Q: How does a small helical protein grip a site where aromatic rings and prolines lie among positively charged side chains? It has to cover the greasy surface while leaving nearby charges and backbone groups a partner or access to water. The site belongs to an MG284/MPN403 family protein from Ureaplasma, and the binder is a 90-residue minibinder.

Target: MPVITPKVAQIRTIFQEYKKARHQLKALDIINEYSPSIATNVTQSIKWSKTLVEYTQIILNNMSREGSEILTHLYINEFQAKQLNYSPSSFYVKHKKAVDEFISLLNIYPSFAEKLFPNTPIIF

Starting binder: MRNILEEAVKEAAEALKELVKDDEEKEEGVDKAVEEYLEKKAKNPSPDPDELSDEDVDLLFEAFMKYVGVAEFLIFMELVEQAMEEFRRQ

Modelled complex:
């Protein structure tokens, strides 16, 4: 059986990296408030974190509201399934649509997509 | 007569276990969830084994929430659909 990385696994990885980037930027804001000279020495890691957060937020803001809310609840806020008011079949269908929307928008930004997955093309 | 859905569920389970192989508890959970689904399905067989019905999704969701988790359920369902497409081409 050919091995194709599931789109859901790719999406989960993107949002895990997005959350790490957000924490990094929050930590930098705190450091810059207390020790500005130390903060100026972390340029390259910060540049990618800013790019990742910015483009992920742009994609979420340009999706359908329902799709964006599903992905945010599951992968950023880590909601339990019982906090969603969908039947399981409706949840599955709506989540699949949200993932497809996210990937379609991600492919509009090919340089960003390439940095996220340097060895794997994004598939619609 | 082939049961494409049952074969796809079994193949998707093996693929999902490879993805979570570093978590023995989740590996066991996947096996338990699929076993529970197949047992319930055998008691109320679908008239169309080539179709993934809303009832199938409900049973799999219930089993996966009990033994595994929602993220693994969603990955699993994608793997089931991939396997069903592959078996239909055969």
């Amino acid at each position: 059986m050919p091995v194709i990385t599931p789109k859901v696994a790719q999406i989960r990885t993107i949002f895990q990296e997005y959350k790490k980037a957000r924490h990094q930027l929050k930590a930098l804001d705190i450091i810059n408030e207390y020790s500005p000279s130390i903060a100026t020495n972390v340029t390259q890691s910060i540049k990618w974190s800013k790019t990742l957060v910015e483009y992920t937020q742009i994609i979420l803001n340009n999706m359908s509201r329902e799709g964006s809310e599903i992905l945010t609840h599951l992968y950023i806020n880590e909601f339990q399934a019982k906090q969603l008011n969908y039947s399981p079949s409706s949840f599955y269908v709506k989540h699949k649509k949200a993932v497809d929307e996210f990937i379609s928008l991600l492919n509009i930004y090919p340089s960003f997509a390439e940095k996220l997955f340097p060895n794997t093309p994004i598939i619609f | 007569m082939r049961n494409i859905l049952e074969e796809a569920v079994k193949e998707a389970a093996e693929a999902l276990k490879e993805l979570v192989k570093d978590d023995e508890e989740k590996e066991e959970g996947v096996d338990k969830a699929v076993e529970e689904y197949l047992e319930k399905k055998a008691k109320n067989p679908s008239p169309d084994p080539d179709e993934l019905s809303d009832e199938d999704v409900d049973l799999l969701f219930e089993a996966f929430m009990k033994y595994v988790g929602v993220a693994e359920f969603l990955i699993f369902m994608e793997l089931v659909e991939q396997a069903m497409e592959e078996f239909r081409r055969q």

A: The binder's fourth helix supplies most of the contacts, with help from the third and a little from the first. All structures and effects on binding here are computed, not measured. Each variant is compared with the parent, meaning the best design so far.

Q: What does Phe61→Gly/Met77→Tyr do to the binder?

A: It is predicted to weaken binding greatly. In the parent, Phe61 on helix 3 lies against the target's Pro88 and Phe91, and Met77 on helix 4 meets its Tyr92. The variant has no reliable bound structure. Glycine may leave a hollow and loosen the helix, while tyrosine may crowd its neighbours, but their effects cannot be separated.

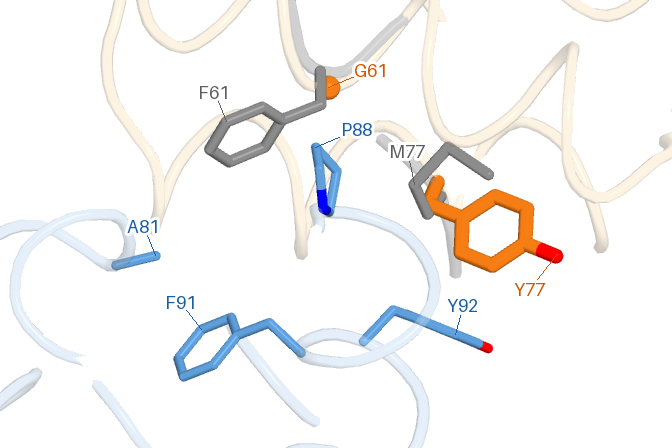
Phe61→Gly/Met77→Tyr, with old side chains in gray, new ones in orange, and target Ala81, Pro88, Phe91 and Tyr92 in blue. Each close-up shows one of several predicted models, with close polar atoms joined by dashes; the text goes by what most predictions agree on, which may be fewer bonds.

Q: And Met77→His alone?

A: The modelled interaction gets much weaker, with no dependable placement of the binder. Flexible, nonpolar methionine can mould itself to target Tyr92, which a rigid, more polar ring probably cannot.

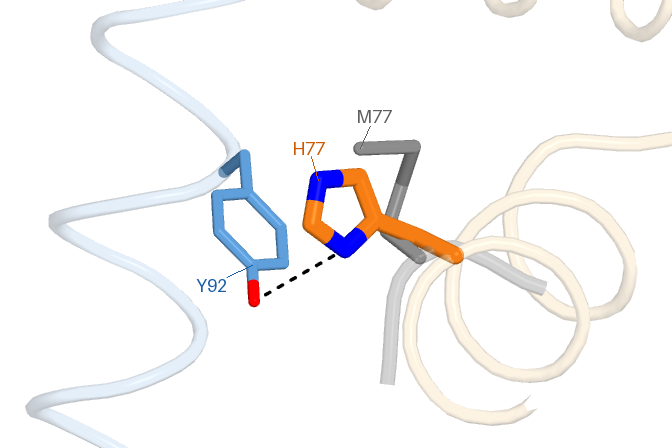
Met77→His beside target Tyr92.

Q: What about Asp50→Asn, in a loop?

A: Predicted binding is essentially unchanged, so the parent stays. Neither side chain makes lasting contact with the target. Elsewhere, binder Leu19 loses touch with target Pro6, at no evident cost.

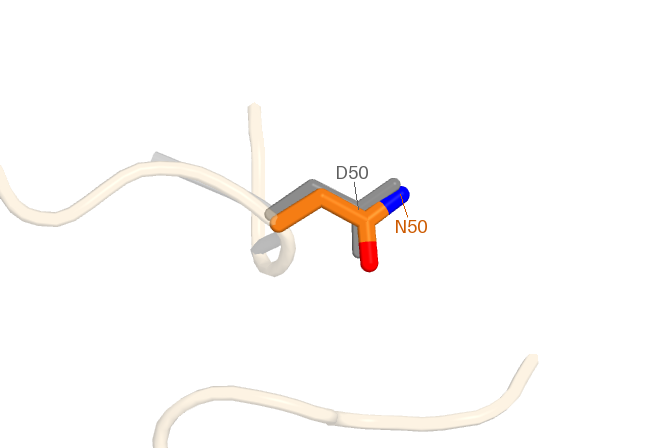
Asp50→Asn, with no target residue near enough to show.

Q: How does Val70→Ile/Glu81→Leu fare?

A: This pair on helix 4 is predicted to weaken binding. Isoleucine keeps valine's contacts with target Leu74 and Phe91 and also reaches target Ala81. Binder Glu81, however, forms a hydrogen bond to target Tyr92 and a salt bridge with target Lys96, whereas leucine merely rests against that lysine. Losing those polar bonds is the likelier cause.

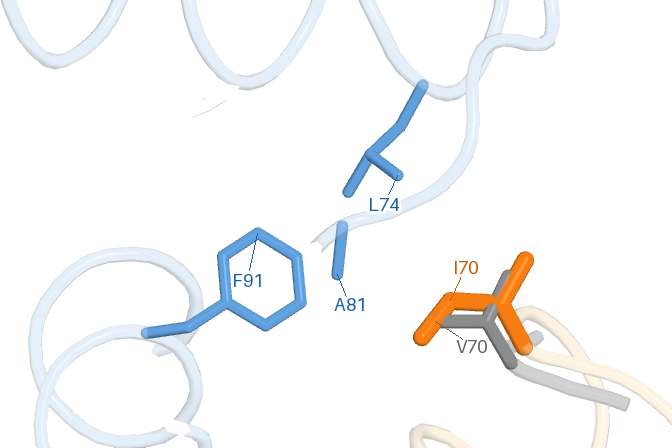
Val70→Ile among target Leu74, Ala81 and Phe91.

Q: What happens with Ile75→Val/Glu78→Gln?

A: The modelled interaction becomes far weaker, and the binder's position is uncertain. On the parent's helix 4, Ile75 covers target Pro6, Val8 and Ala9. Glu78 lies along target Pro6 and Lys7 and hydrogen-bonds to the backbone of Lys7 and Val8. Valine offers less surface, and neutral glutamine may hold backbone NH groups less firmly than a carboxylate does. Either could matter.

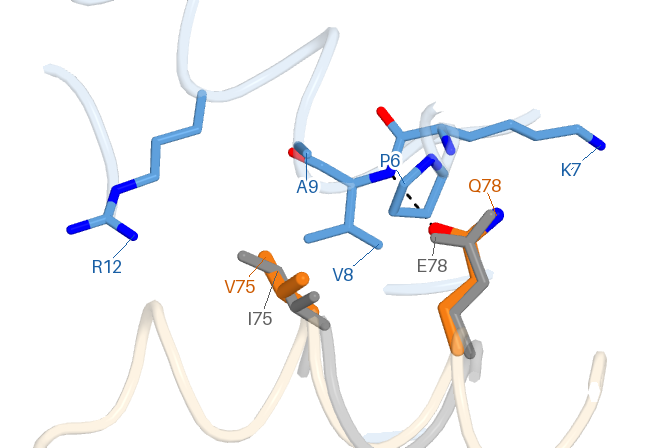
Ile75→Val/Glu78→Gln near target Pro6, Lys7, Val8, Ala9 and Arg12.

Q: And the binder substitutions Leu74→Lys/Glu78→Ala?

A: They are predicted to weaken binding sharply, leaving no trustworthy complex. The binder's Leu74 sits against target Phe91 and His95, so lysine would probably bury a charge there. Alanine, meanwhile, cannot make Glu78's side-chain hydrogen bonds to the target backbone.

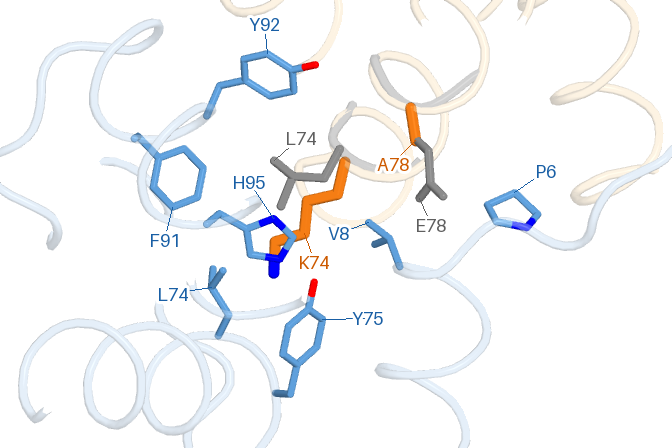
Leu74→Lys/Glu78→Ala laid onto the parent's pose, with target residues including Pro6, Val8, Phe91 and His95.

Q: What comes of Glu81→Ile/Gln82→Phe?

A: The modelled interaction gets weaker. Gln82 on helix 4 only grazes target Ile4, while phenylalanine settles against both Pro2 and Ile4. But Ile81 hardly reaches target Tyr92 and gives up the hydrogen bond and the Lys96 salt bridge. As with leucine at 81, extra nonpolar contact elsewhere apparently fails to repay that loss.

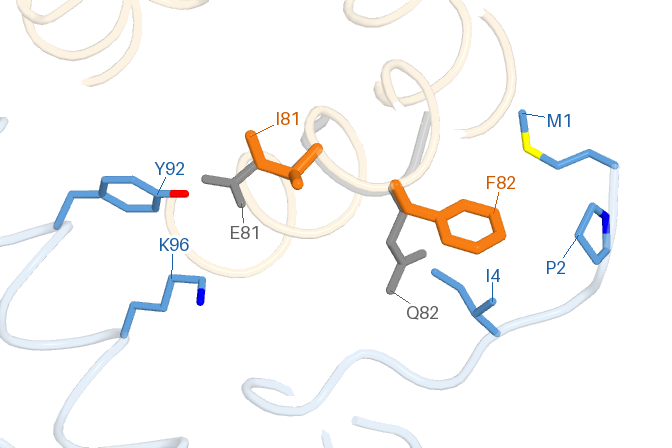
Glu81→Ile/Gln82→Phe with target Met1, Pro2, Ile4, Tyr92 and Lys96.

Q: How about Lys26→Leu/Val57→Ile?

A: Predicted binding holds about level, and neither substitution is kept. Position 26, on helix 2, has no persistent target contact either way. Val57 on helix 3 touches target Ser89 and Tyr92, and isoleucine adds Pro88. There seems to be room for the extra carbon, but no clear reward.

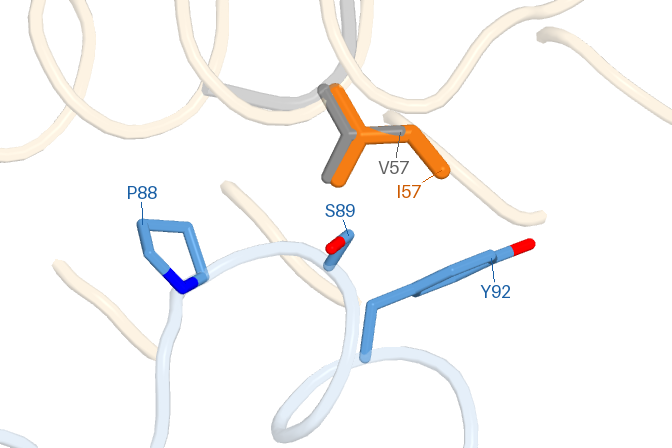
Val57→Ile beside target Pro88, Ser89 and Tyr92.

Q: What is the effect of Phe61→Ala/Glu72→Leu?

A: Binding is predicted to weaken. Alanine still touches target Pro88 but not Phe91, and binder Val70 loses Phe91 too. On helix 4, Glu72's salt bridge with target Arg12 disappears, and leucine finds no stable partner. Both the lost packing and the lost charge pair may contribute.

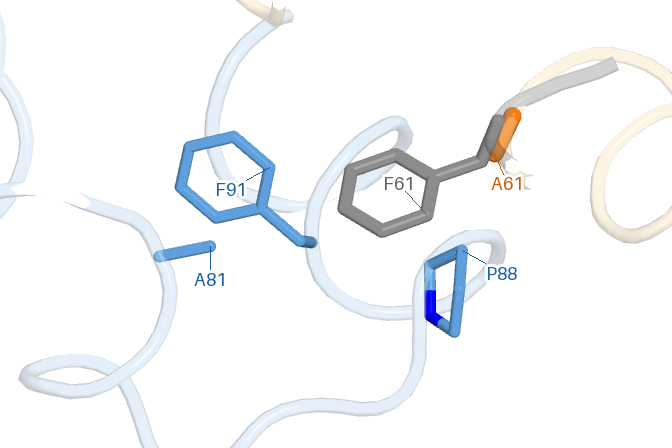
Phe61→Ala facing target Ala81, Pro88 and Phe91.

Q: What does Met77→Trp do?

A: It is predicted to weaken binding severely. Methionine's contact with target Tyr92 gives way to a complex too uncertain to interpret. With tyrosine, histidine and tryptophan all appearing in poor variants, this position seems to have little room for a ring.

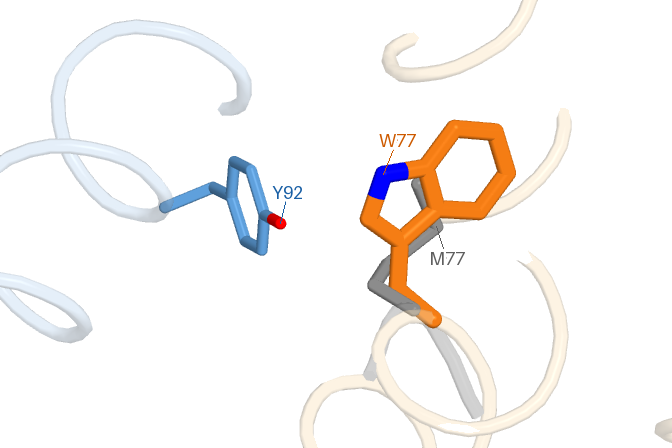
Met77→Trp next to target Tyr92.

Q: And Val57→Ala/Phe61→Leu?

A: Here the modelled interaction gets much weaker, and no convincing bound arrangement emerges. Both side chains shrink, which plausibly undermines helix 3 where it covers target Pro88, Ser89, Phe91 and Tyr92.

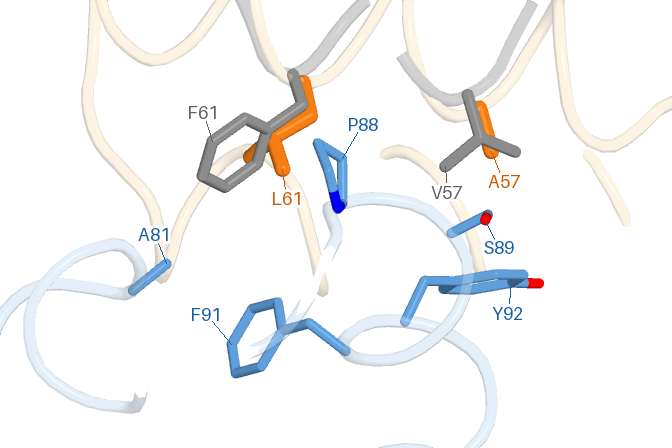
Val57→Ala/Phe61→Leu with target Ala81, Pro88, Ser89, Phe91 and Tyr92.

Q: What about Phe61→Leu/Glu72→Gln?

A: A large weakening is predicted, and the binder cannot be placed with confidence. Leucine lacks the flat ring that meets target Pro88 and Phe91, and glutamine lacks the charge that pairs with target Arg12. The contacts do not explain why this fares worse than the seemingly harsher Phe61→Ala/Glu72→Leu.

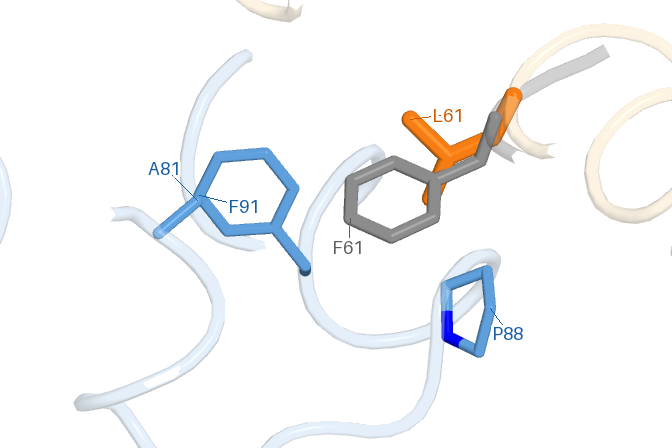
Phe61→Leu opposite target Ala81, Pro88 and Phe91.

Q: How does the binder respond to Leu74→Met?

A: The modelled interaction gets weaker. Methionine retains target Phe91 and His95 and adds Val8 and Tyr92, but binder Val70 loses its contact with Phe91. The longer, more flexible chain may disturb the packing around it, so touching more residues need not mean fitting better.

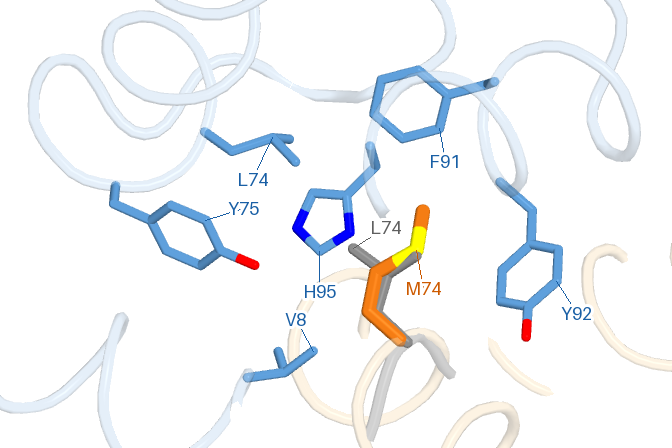
Binder Leu74→Met among target Val8, Leu74, Tyr75, Phe91, Tyr92 and His95.

Q: And Glu11→Asp, on helix 1?

A: It makes no appreciable difference to predicted binding, and the parent is retained. Glutamate touches target Met1, while the shorter aspartate holds no regular contact. That suggests this contact contributes little.

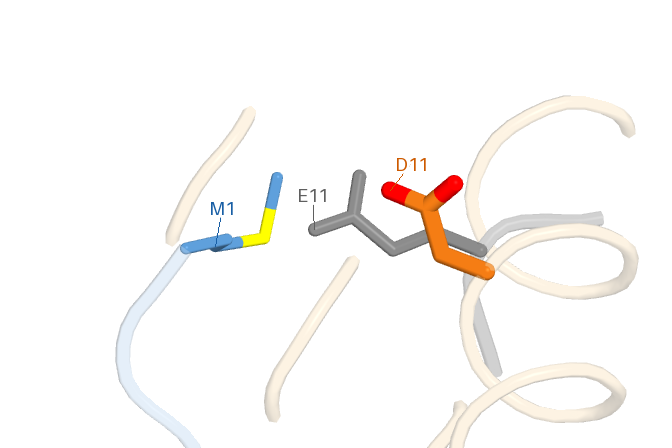
Glu11→Asp near target Met1.

Q: What follows from Phe61→Tyr/Met77→Ile?

A: The pair is predicted to weaken binding. Tyrosine keeps target Pro88 but loses Phe91, and isoleucine still meets target Tyr92. The added hydroxyl may shift the ring at 61, or branched isoleucine may fit less well than methionine. This variant cannot tell those apart.

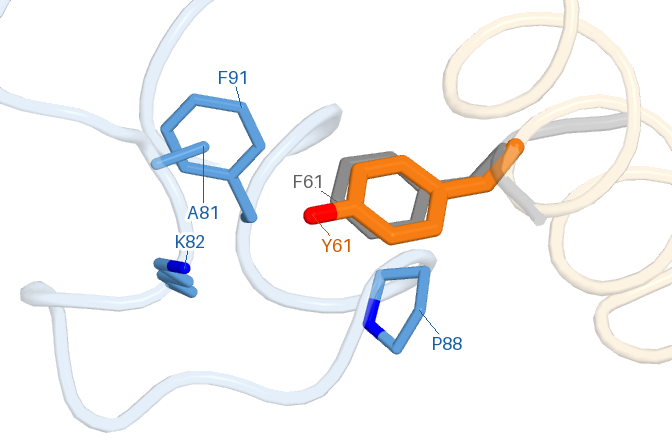
Phe61→Tyr with target Ala81, Lys82, Pro88 and Phe91.

Q: How about Asp54→Ser/Leu74→Pro?

A: The modelled interaction is far weaker, with no credible bound structure. In the parent, Asp54 on helix 3 rests against target Ser89, and binder Leu74 against target Phe91 and His95. Proline probably distorts helix 4 as well as removing leucine's packing, though serine may share the blame.

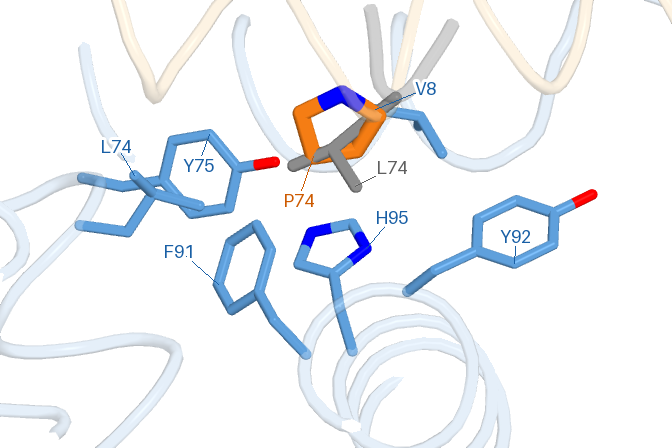
Binder Leu74→Pro facing target Val8, Leu74, Tyr75, Phe91, Tyr92 and His95.

Q: What happens with Ala71→Val?

A: It is predicted to strengthen binding, and this variant becomes the parent. Alanine on helix 4 touches only target Arg12, while valine keeps that contact and also reaches target Tyr75. Its added methyl groups probably fill spare space beside the aromatic ring.

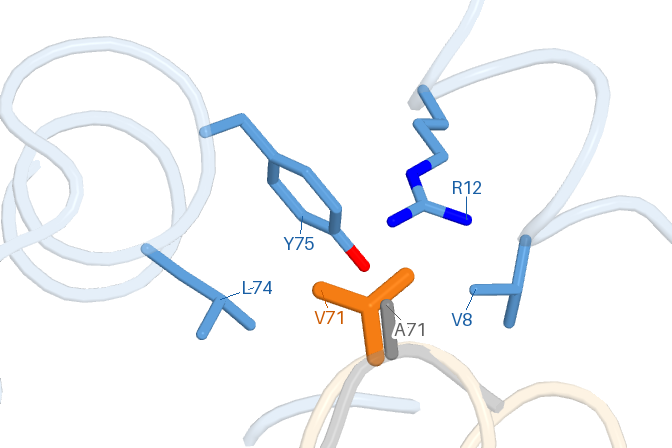
Ala71→Val beside target Val8, Arg12, Leu74 and Tyr75.

Q: And Val70→Ile/Phe73→Trp, on that parent?

A: The modelled interaction gets stronger, and both substitutions are kept. Phe73 on helix 4 has no sustained target contact, but the larger tryptophan reaches target Pro88 and Tyr92, whose rings suit a broad aromatic partner. Isoleucine again adds target Ala81 to Leu74 and Phe91. Neither substitution appears alone, so the gain cannot be assigned to one.

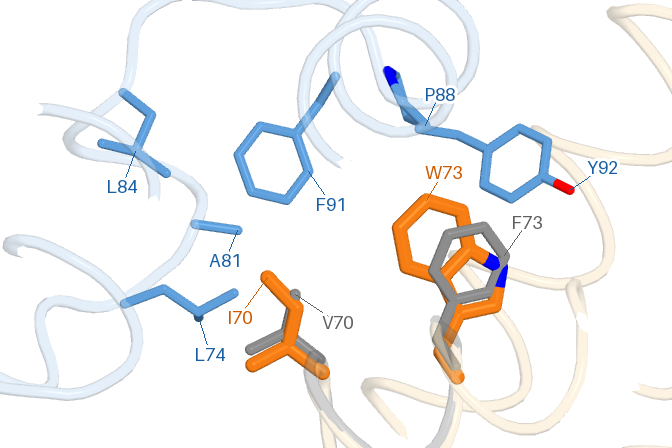
Val70→Ile/Phe73→Trp with target Leu74, Ala81, Leu84, Pro88, Phe91 and Tyr92.

Q: Which design comes out best overall?

A: The one carrying Val70→Ile/Ala71→Val/Phe73→Trp. Its modelled interaction is much stronger than the starting binder's, and its interface is predicted with confidence, although binder Lys26 lies near the like charge of target Arg12.

Final binder: MRNILEEAVKEAAEALKELVKDDEEKEEGVDKAVEEYLEKKAKNPSPDPDELSDEDVDLLFEAFMKYVGIVEWLIFMELVEQAMEEFRRQ

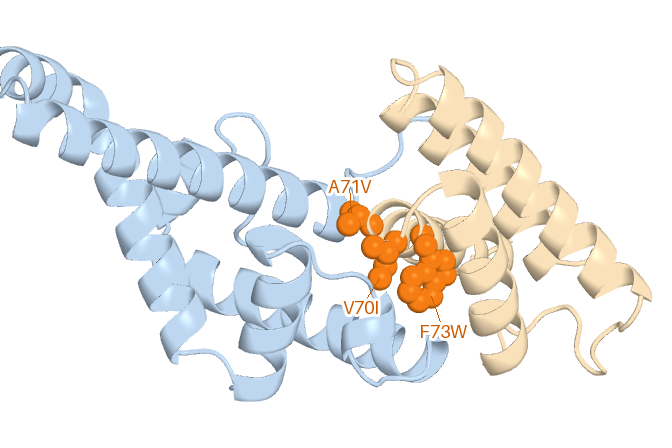
The final complex, with the target in pale blue, the binder in pale orange, and Val70→Ile/Ala71→Val/Phe73→Trp as orange spheres.

Q: So what does this target want from a binder?

A: The predictions favor a closely fitted nonpolar face on helix 4. Branched Val71 reaches target Tyr75, and Ile70 with a large aromatic at 73 extends coverage to target Ala81, Pro88 and Tyr92. Leucine at 74 suits target Phe91 and His95, and slender methionine at 77 suits Tyr92. The best design also keeps Ile75 over target Pro6, Val8 and Ala9, and Phe61 on helix 3 against Pro88.

Around that face, the predictions favor glutamates: Glu72 for target Arg12, Glu78 for the backbone of target Lys7 and Val8, and Glu81 for target Tyr92 and Lys96. The evidence for these, as for binder positions 61 and 75, comes only from paired substitutions. The predictions argue against rings at 77, replacing binder Leu74 or Phe61, and trading those glutamates for neutral side chains. The predicted gains come from enlarging nonpolar side chains where there seems to be room, while leaving the polar contacts intact.